Binder substitutions against an ASCH domain from a Chloroflexota bacterium

The target, an ASCH domain-containing protein (possibly one domain of it): MRALSLRQPWASMVADGRKTIETRTWRTNYRGPLAIHASARPHDDLPTGGIIAIARLYDCRLMEAADEDAACIALHEGAYAWLLADVQPVELIPCKGMLGLWTPSDEIERLAEIRVGVRFSRNHLIA

The starting design, a 79-residue minibinder: QNAEAQRAFRAVLRGLAELAERLKRAGRSKAEIVAELRAFIEREAPGLSAFYRGALDEMVDIVEYNDDWTKEDLFPPDQ

Folding the sequences together gives this model.
């Protein structure tokens, strides 16, 4: 499972299903479970400093004007749209965020699997 | 042109991460480090759009809001 850190309120907008496209200046070939990490920056009473949802990253392409509503941001030249589906909110799993697309520790991934009730990797028969 | 812009942007990111680590090793306070990082962005990347500025601001947030950050948290390998 990979993870991506977002500032609030955008992390909660993903968790709530209001934001189904994340935008970045860079693209990825990664597809699969994506932990949505709320960065530690305070914003109202929203959860921060941990994972708050698990989504599925199913596509990554140049952003188009039609993506603005789903991304909750105006089109910007050179932006990549990261397309998210199957969002499962989770109770905050405290962990330090990193810049870019990062991999949570095995412990954090197991906690996320327990809270969503699914496994993120096939054939987890060997510890 | 995007390749050159991305290379320049990553150079600014690297410069920020190195500055943050130097100041931390020098015993500077979190507030002082954050102020220096913001000043660096204004000197080296003036006029960046809010979109490109957002990634630089996210690094500053890691420093500002975490006590145990490392250089690797600020400048991970290419994705």
């Amino acid at each position: 499972m990979r993870a991506l850190s977002l500032r609030q309120p955008w992390a909660s907008m993903v968790a709530d299903g209001r934001k189904t496209i994340e935008t970045r200046t860079w693209r990825t070939n990664y597809r699969g479970p994506l932990a949505i990490h709320a960065s530690a920056r305070p914003h109202d009473d929203l959860p921060t400093g941990g994972i708050i949802a698990i989504a599925r990253l199913y596509d990554c392409r140049l952003m188009e004007a039609a993506d603005e509503d789903a991304a909750c941001i105006a089109l910007h030249e050179g932006a990549y749209a990261w397309l998210l589906a199957d969002v499962q909110p989770v109770e905050l799993i405290p962990c330090k965020g990193m810049l870019g697309l990062w991999t949570p520790s095995d412990e954090i991934e197991r906690l996320a699997e327990i809270r969503v009730g699914v496994r993120f990797s096939r054939n987890h028969l060997i510890a | 042109q995007n390749a050159e812009a991305q290379r320049a942007f990553r150079a600014v990111l690297r410069g920020l991460a190195e500055l943050a680590e130097r100041l931390k090793r020098a015993g500077r306070s979190k507030a002082e480090i954050v102020a220096e990082l913001r000043a660096f962005i204004e000197r080296e990347a003036p006029g960046l759009s809010a979109f490109y500025r957002g990634a630089l601001d996210e690094m500053v947030d890691i420093v500002e809001y975490n006590d145990d950050w490392t250089k690797e948290d600020l400048f991970p390998p290419d994705q």

The site on the target is mostly loops, with a few strand residues. It includes the stretch from T23 to R27, the nearby H76 to A79, a basic patch formed by R7 and R41, and the loop from K96 to L101, which offers the nonpolar side chains of M98 and L99. The binder meets it mainly with its third helix and the tail that follows. Every structure and binding effect described here is a model prediction, and experiments could show something different.

Each mutant is compared with the parent sequence, meaning the best design up to that point. The first parent is the starting design.

M59->L makes predicted binding stronger. In the binder's third helix, M59 only grazes the target's L99, whereas leucine settles against it. A branched, less flexible side chain probably makes a better-defined hydrophobic contact here than methionine does. L59 becomes part of the parent sequence.

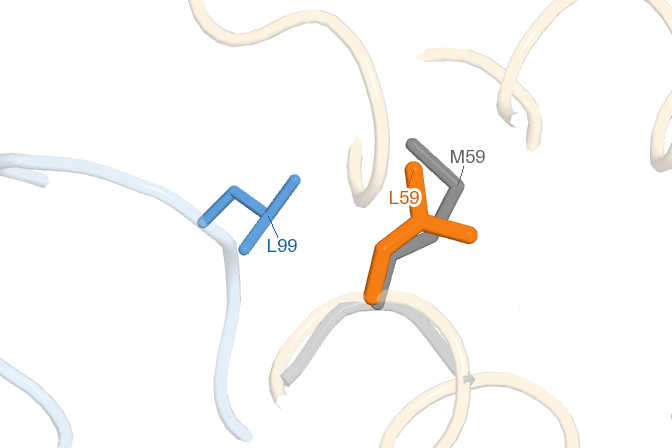
M59->L beside the target's L99, with the old side chain in gray, the new one in orange and target residues in blue. Dashes in these pictures mark polar contacts in a single prediction; the text follows the consensus of the predictions, so the two can differ.

The predicted outcome for D68->K, set against the parent sequence, is a wash. Binder residue 68 lies in the loop after the third helix and makes a backbone hydrogen bond to the target's K96 whether it is aspartate or lysine. A bond made by the main chain can survive a change of side chain, which may be why even a charge reversal near a target lysine matters so little. The parent keeps D68.

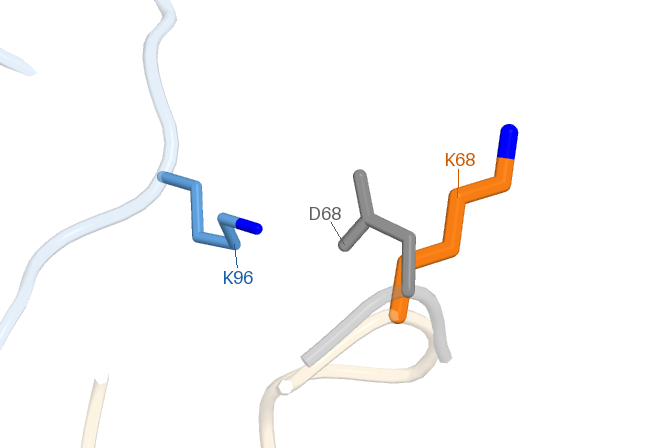
D68->K with the target's K96.

In this binder, Y65->F does not alter modelled binding. Y65, in the third helix, lies against the target's A40, R41 and P42, and phenylalanine covers the same residues. The only chemical difference is the hydroxyl, so that group appears dispensable. Y65 stays in the parent.

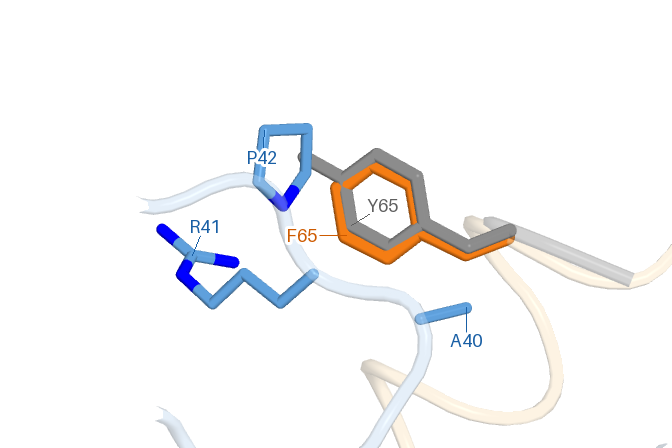
Y65->F with the target's A40, R41 and P42.

L59->F makes predicted binding weaker. The binder's L59 rests against the target's L99, but with phenylalanine the complex has no reliable modelled arrangement, so there are no new contacts to interpret. Methionine, leucine and phenylalanine are all hydrophobic, which suggests that shape separates them: the rigid ring may be too bulky for a space that suits leucine. L59 is retained.

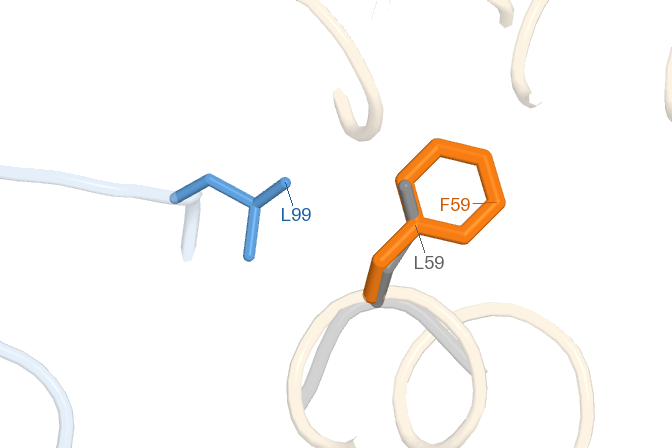
L59->F with the target's L99.

For D61->Q, the computed result relative to the parent sequence is a loss. D61, in the binder's third helix, forms salt bridges with the target's R7 and R41 and also lies against R41. With glutamine, the binder cannot be placed on the target with confidence. An amide can still make hydrogen bonds, but it has no charge to offset the arginines and sits on a longer side chain. The lost charge is the likeliest cause, and the parent keeps D61.

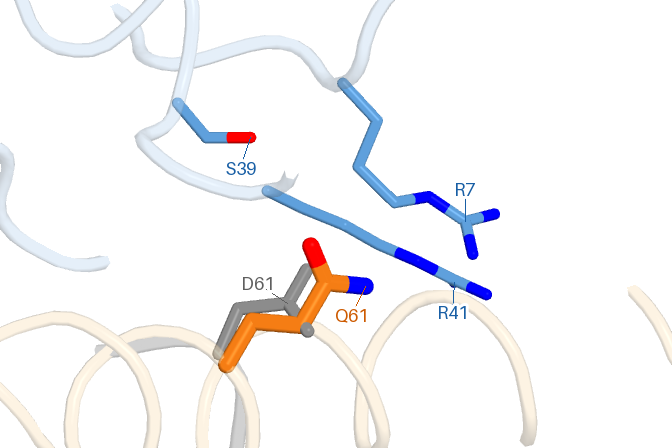
D61->Q with the target's R7, S39 and R41.

Y65->D is predicted to reduce binding. The binder gives up the ring that covers the target's A40, R41 and P42, and its docking becomes uncertain. An acid might seem a natural partner for R41, but aspartate is short and costly to shield from water. Since phenylalanine is tolerated here, the patch seems to need a broad nonpolar face more than an opposite charge. The substitution is dropped.

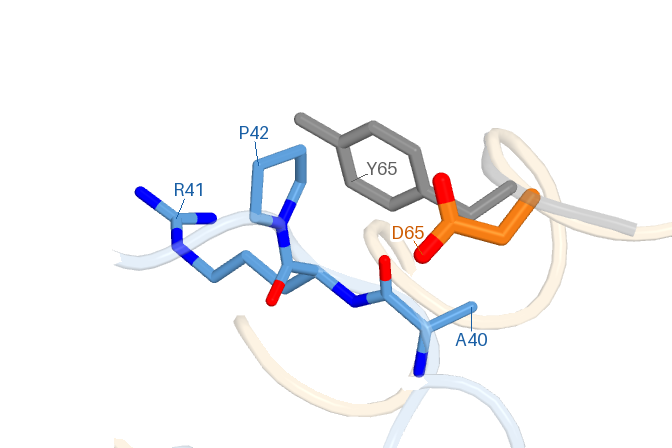
Y65->D laid onto the earlier design's pose, with the target's A40, R41 and P42.

Y65->Q makes modelled binding weaker. Again the binder loses its ring against the target's A40 to P42, and no dependable complex emerges. Glutamine is neutral and longer than aspartate, so negative charge alone cannot account for both losses. Taken together, the variants at this position point to the aromatic ring, which can lie flat against proline and the arginine side chain. Y65 remains.

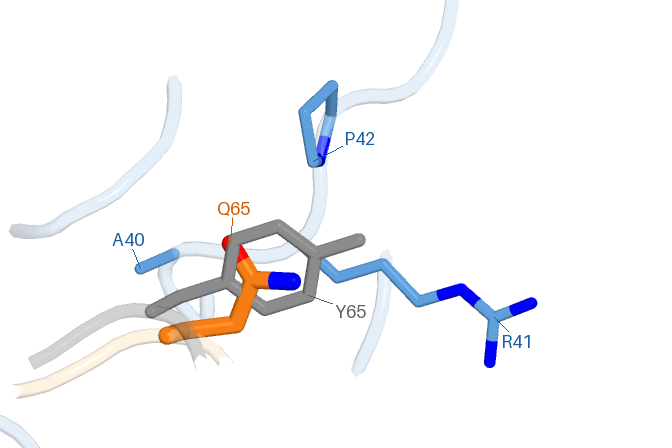
Y65->Q with the target's A40, R41 and P42.

Compared with the parent sequence, D61->Y comes out as a predicted loss. Tyrosine cannot reproduce the salt bridges from the binder's D61 to the target's R7 and R41, and the mutant has no trustworthy docked position. Aromatic rings can stack on arginine, but there is no sign that this compensates here. Glutamine and tyrosine both remove the charge and add bulk, so a compact acid appears to be what this spot needs. D61 stays.

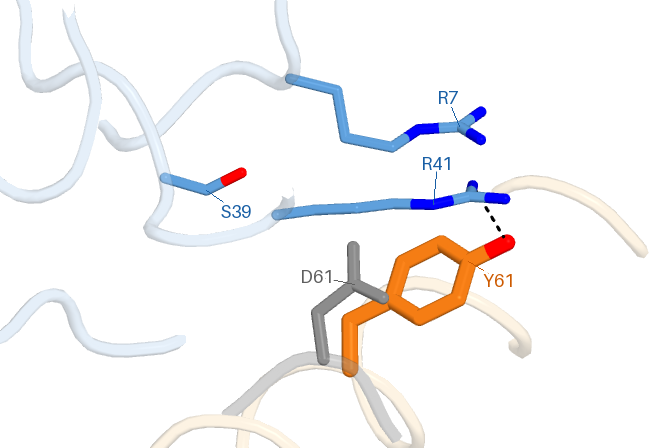
D61->Y with the target's R7, S39 and R41.

In this binder, I62->L leaves predicted binding unchanged. Residue 62, in the third helix, sits against the target's M98 and L99 as either isoleucine or leucine. The two have the same volume and differ in where they branch, so this hydrophobic contact seems to tolerate a modest change of shape. The parent keeps I62.

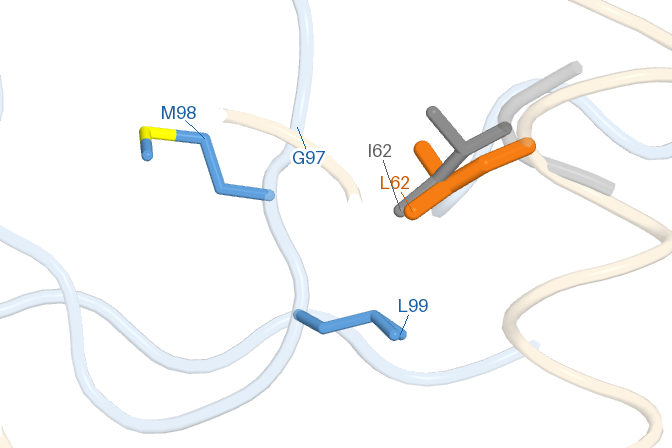
I62->L with the target's G97, M98 and L99.

Q6->E makes no difference to computed binding. Q6, in the binder's first helix, hydrogen bonds to the backbone of the target's T25, while glutamate only brushes that residue. Elsewhere, the binder's P77 comes into contact with the target's G100. Either the hydrogen bond is worth little or the new tail contact offsets its loss, and this mutant cannot separate the two. The substitution is not carried forward.

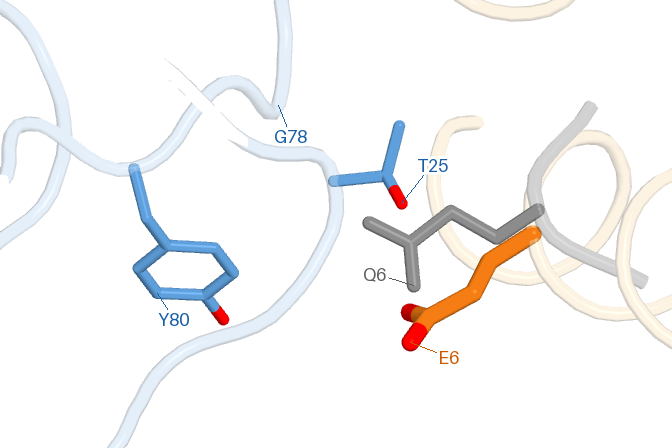
Q6->E with the target's T25, G78 and Y80.

The modelled outcome for E58->H, with the parent sequence as the reference, is neither gain nor loss. In the parent, E58 in the binder's third helix forms a salt bridge with the target's R24. Histidine gives that up and lies against the target's R7 instead. The new contact may make up for the old, and the contrast with binder position 61 suggests that salt bridges at this site differ in how replaceable they are. E58 is kept.

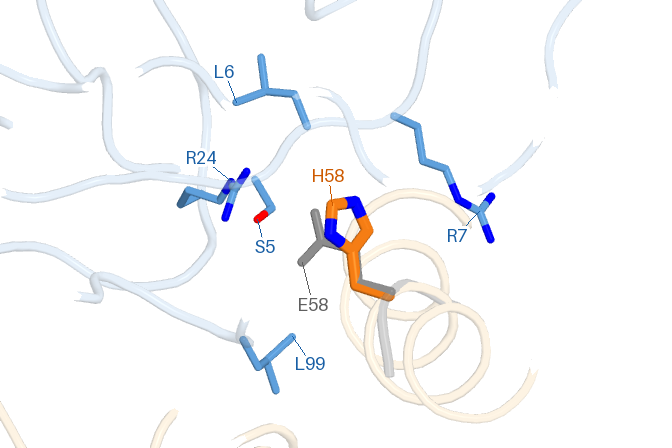
E58->H with the target's S5, L6, R7, R24 and L99.

F51->L is not predicted to alter binding. F51, in the binder's third helix, nestles among the target's T23, R24, T25, H76 and A79, and leucine reaches all of them. Hydrophobic bulk therefore seems sufficient here, with no particular need for a ring. F51 remains in the parent.

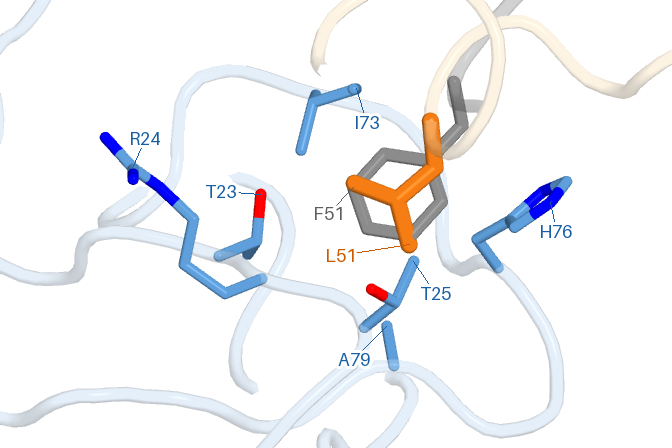
F51->L with the target's T23, R24, T25, I73, H76 and A79.

N2->Q makes predicted binding no different. Near the binder's N-terminus, N2 skims the target's E77 and G78. The longer glutamine rests against G78, and the binder's Q6 picks up a packing contact with the target's T25. These small additions at the rim probably bury too little surface to matter. The parent keeps N2.

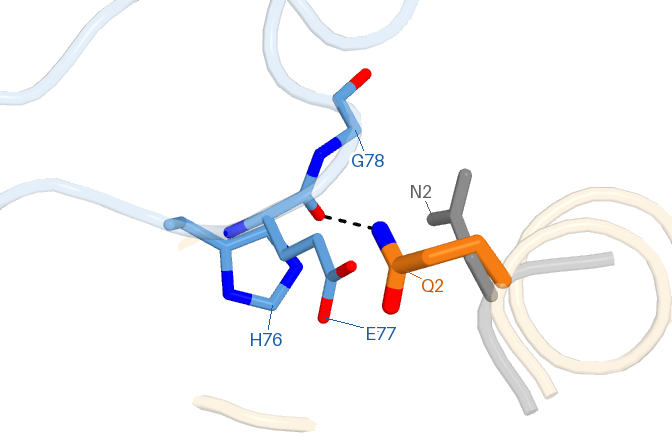
N2->Q with the target's H76, E77 and G78.

Against the parent sequence, P76->E is a wash in the predictions. P76, in the binder's tail, leans on the target's L99, whereas glutamate makes no lasting contact with the target. The proline's contact appears to be expendable, though glutamate brings no evident benefit in its place. The substitution is left out.

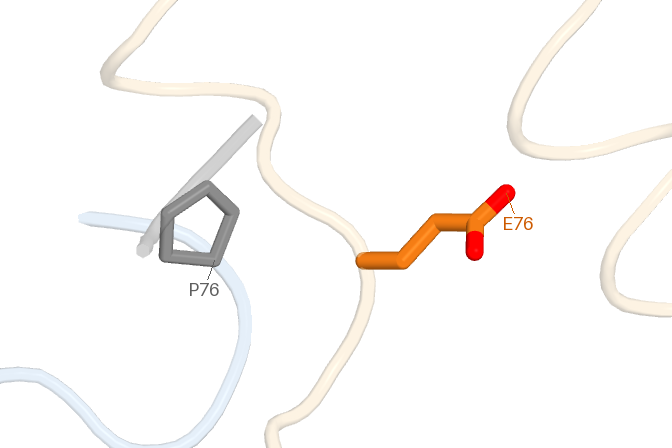
P76->E with the old binder laid onto the new pose, where no target residue is close enough to be drawn.

In this binder, P76->S boosts predicted binding. Serine trades the proline's contact with the target's L99 for light touches on L99, G100 and L101. Farther along the binder's tail, D78 and Q79 now both lie against the target's W26, and this may be the source of the gain. Removing proline cannot be the whole explanation, because glutamate does that too without benefit. A small, neutral residue may let the tail settle near the target in a way that a longer, charged one does not. S76 joins L59 in the parent sequence.

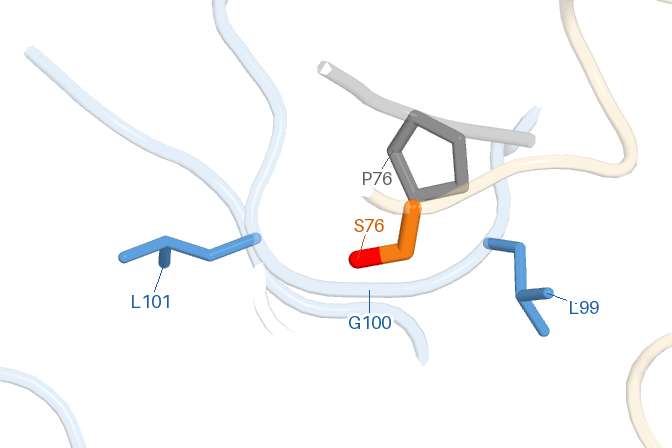
P76->S with the target's L99, G100 and L101.

Q79->M makes modelled binding stronger. Q79, the binder's C-terminal residue, lies against the target's W26. Methionine keeps that contact and also reaches the target's L99 and G100. It is similar in length to glutamine but nonpolar, so it is plausibly better suited to the surface between a tryptophan and a leucine, where it could anchor the end of the tail. M79 is carried forward with L59 and S76.

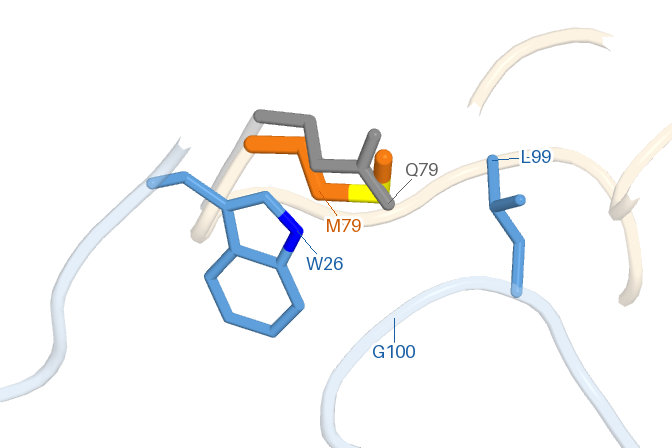
Q79->M with the target's W26, L99 and G100.

The predicted outcome for Q6->A, relative to the parent sequence, is a gain. The binder's Q6 hydrogen bonds to the backbone of the target's T25, while alanine has no persistent contact with the target. The binder's Y52 also loses its contact with the target's T25, and its L59 no longer rests on the target's L99. These changes do not explain the improvement. Alanine may stabilize the first helix or leave room for the binder to shift. Glutamate, tried in an earlier parent, also gave up the hydrogen bond without a penalty, so that bond seems unnecessary. A6 is kept.

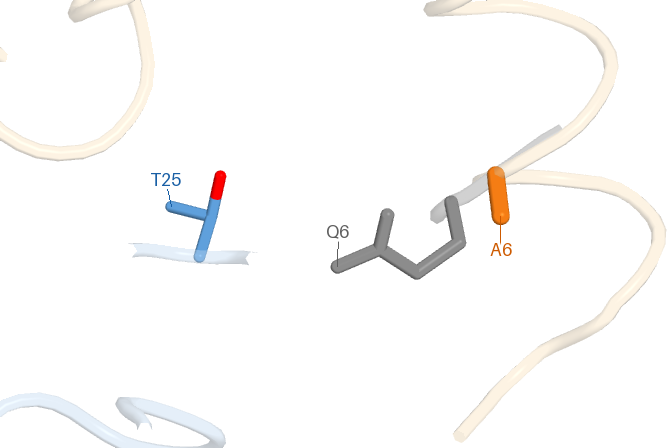
Q6->A with the target's T25.

The best design overall combines Q6->A, M59->L, P76->S and Q79->M. Its predicted binding is far better than that of the starting design, and its interface is modelled with confidence.

The final sequence: QNAEAARAFRAVLRGLAELAERLKRAGRSKAEIVAELRAFIEREAPGLSAFYRGALDELVDIVEYNDDWTKEDLFSPDM

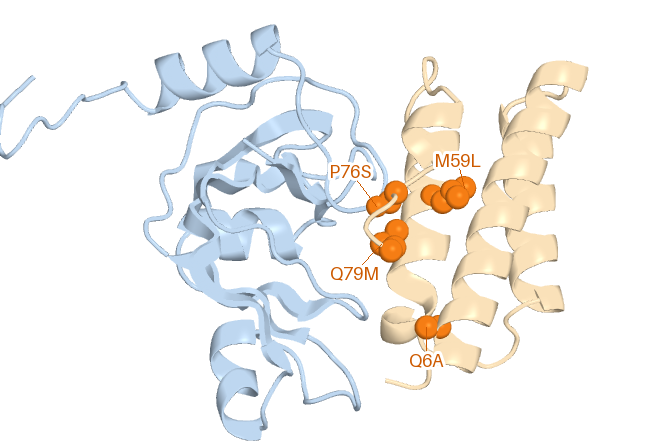
The whole final complex, with the target in pale blue, the binder in pale orange and the side chains that differ from the start as orange spheres.

Against this target, the predictions favor a third helix that combines a well-placed acid with nonpolar side chains. The clearest requirements are aspartate at binder position 61, facing the target's R7 and R41, and an aromatic ring at 65, tyrosine or phenylalanine, over the target's A40 to P42. Binder position 51 takes phenylalanine or leucine between the target's T23 to T25 and H76, and position 62 takes isoleucine or leucine against the target's M98 and L99. Leucine is the preferred residue of those tried at 59, although its direct contact with the target is absent from the final model. Binder positions 2, 58 and 68 tolerate the substitutions tried.

In the binder's tail, the predictions favor serine at 76 and methionine at 79, which spans the target's W26, L99 and G100. In the final model, the binder's D78 also forms a salt bridge with the target's R2, and its D73 forms a salt bridge with the target's K96 and a main-chain hydrogen bond with L99, though neither binder position was varied. At binder position 6, alanine is favored over a hydrogen-bonding glutamine. The changes the predictions warn against are a larger, uncharged residue at 61, a polar side chain without a ring at 65, and a bulky aromatic at 59.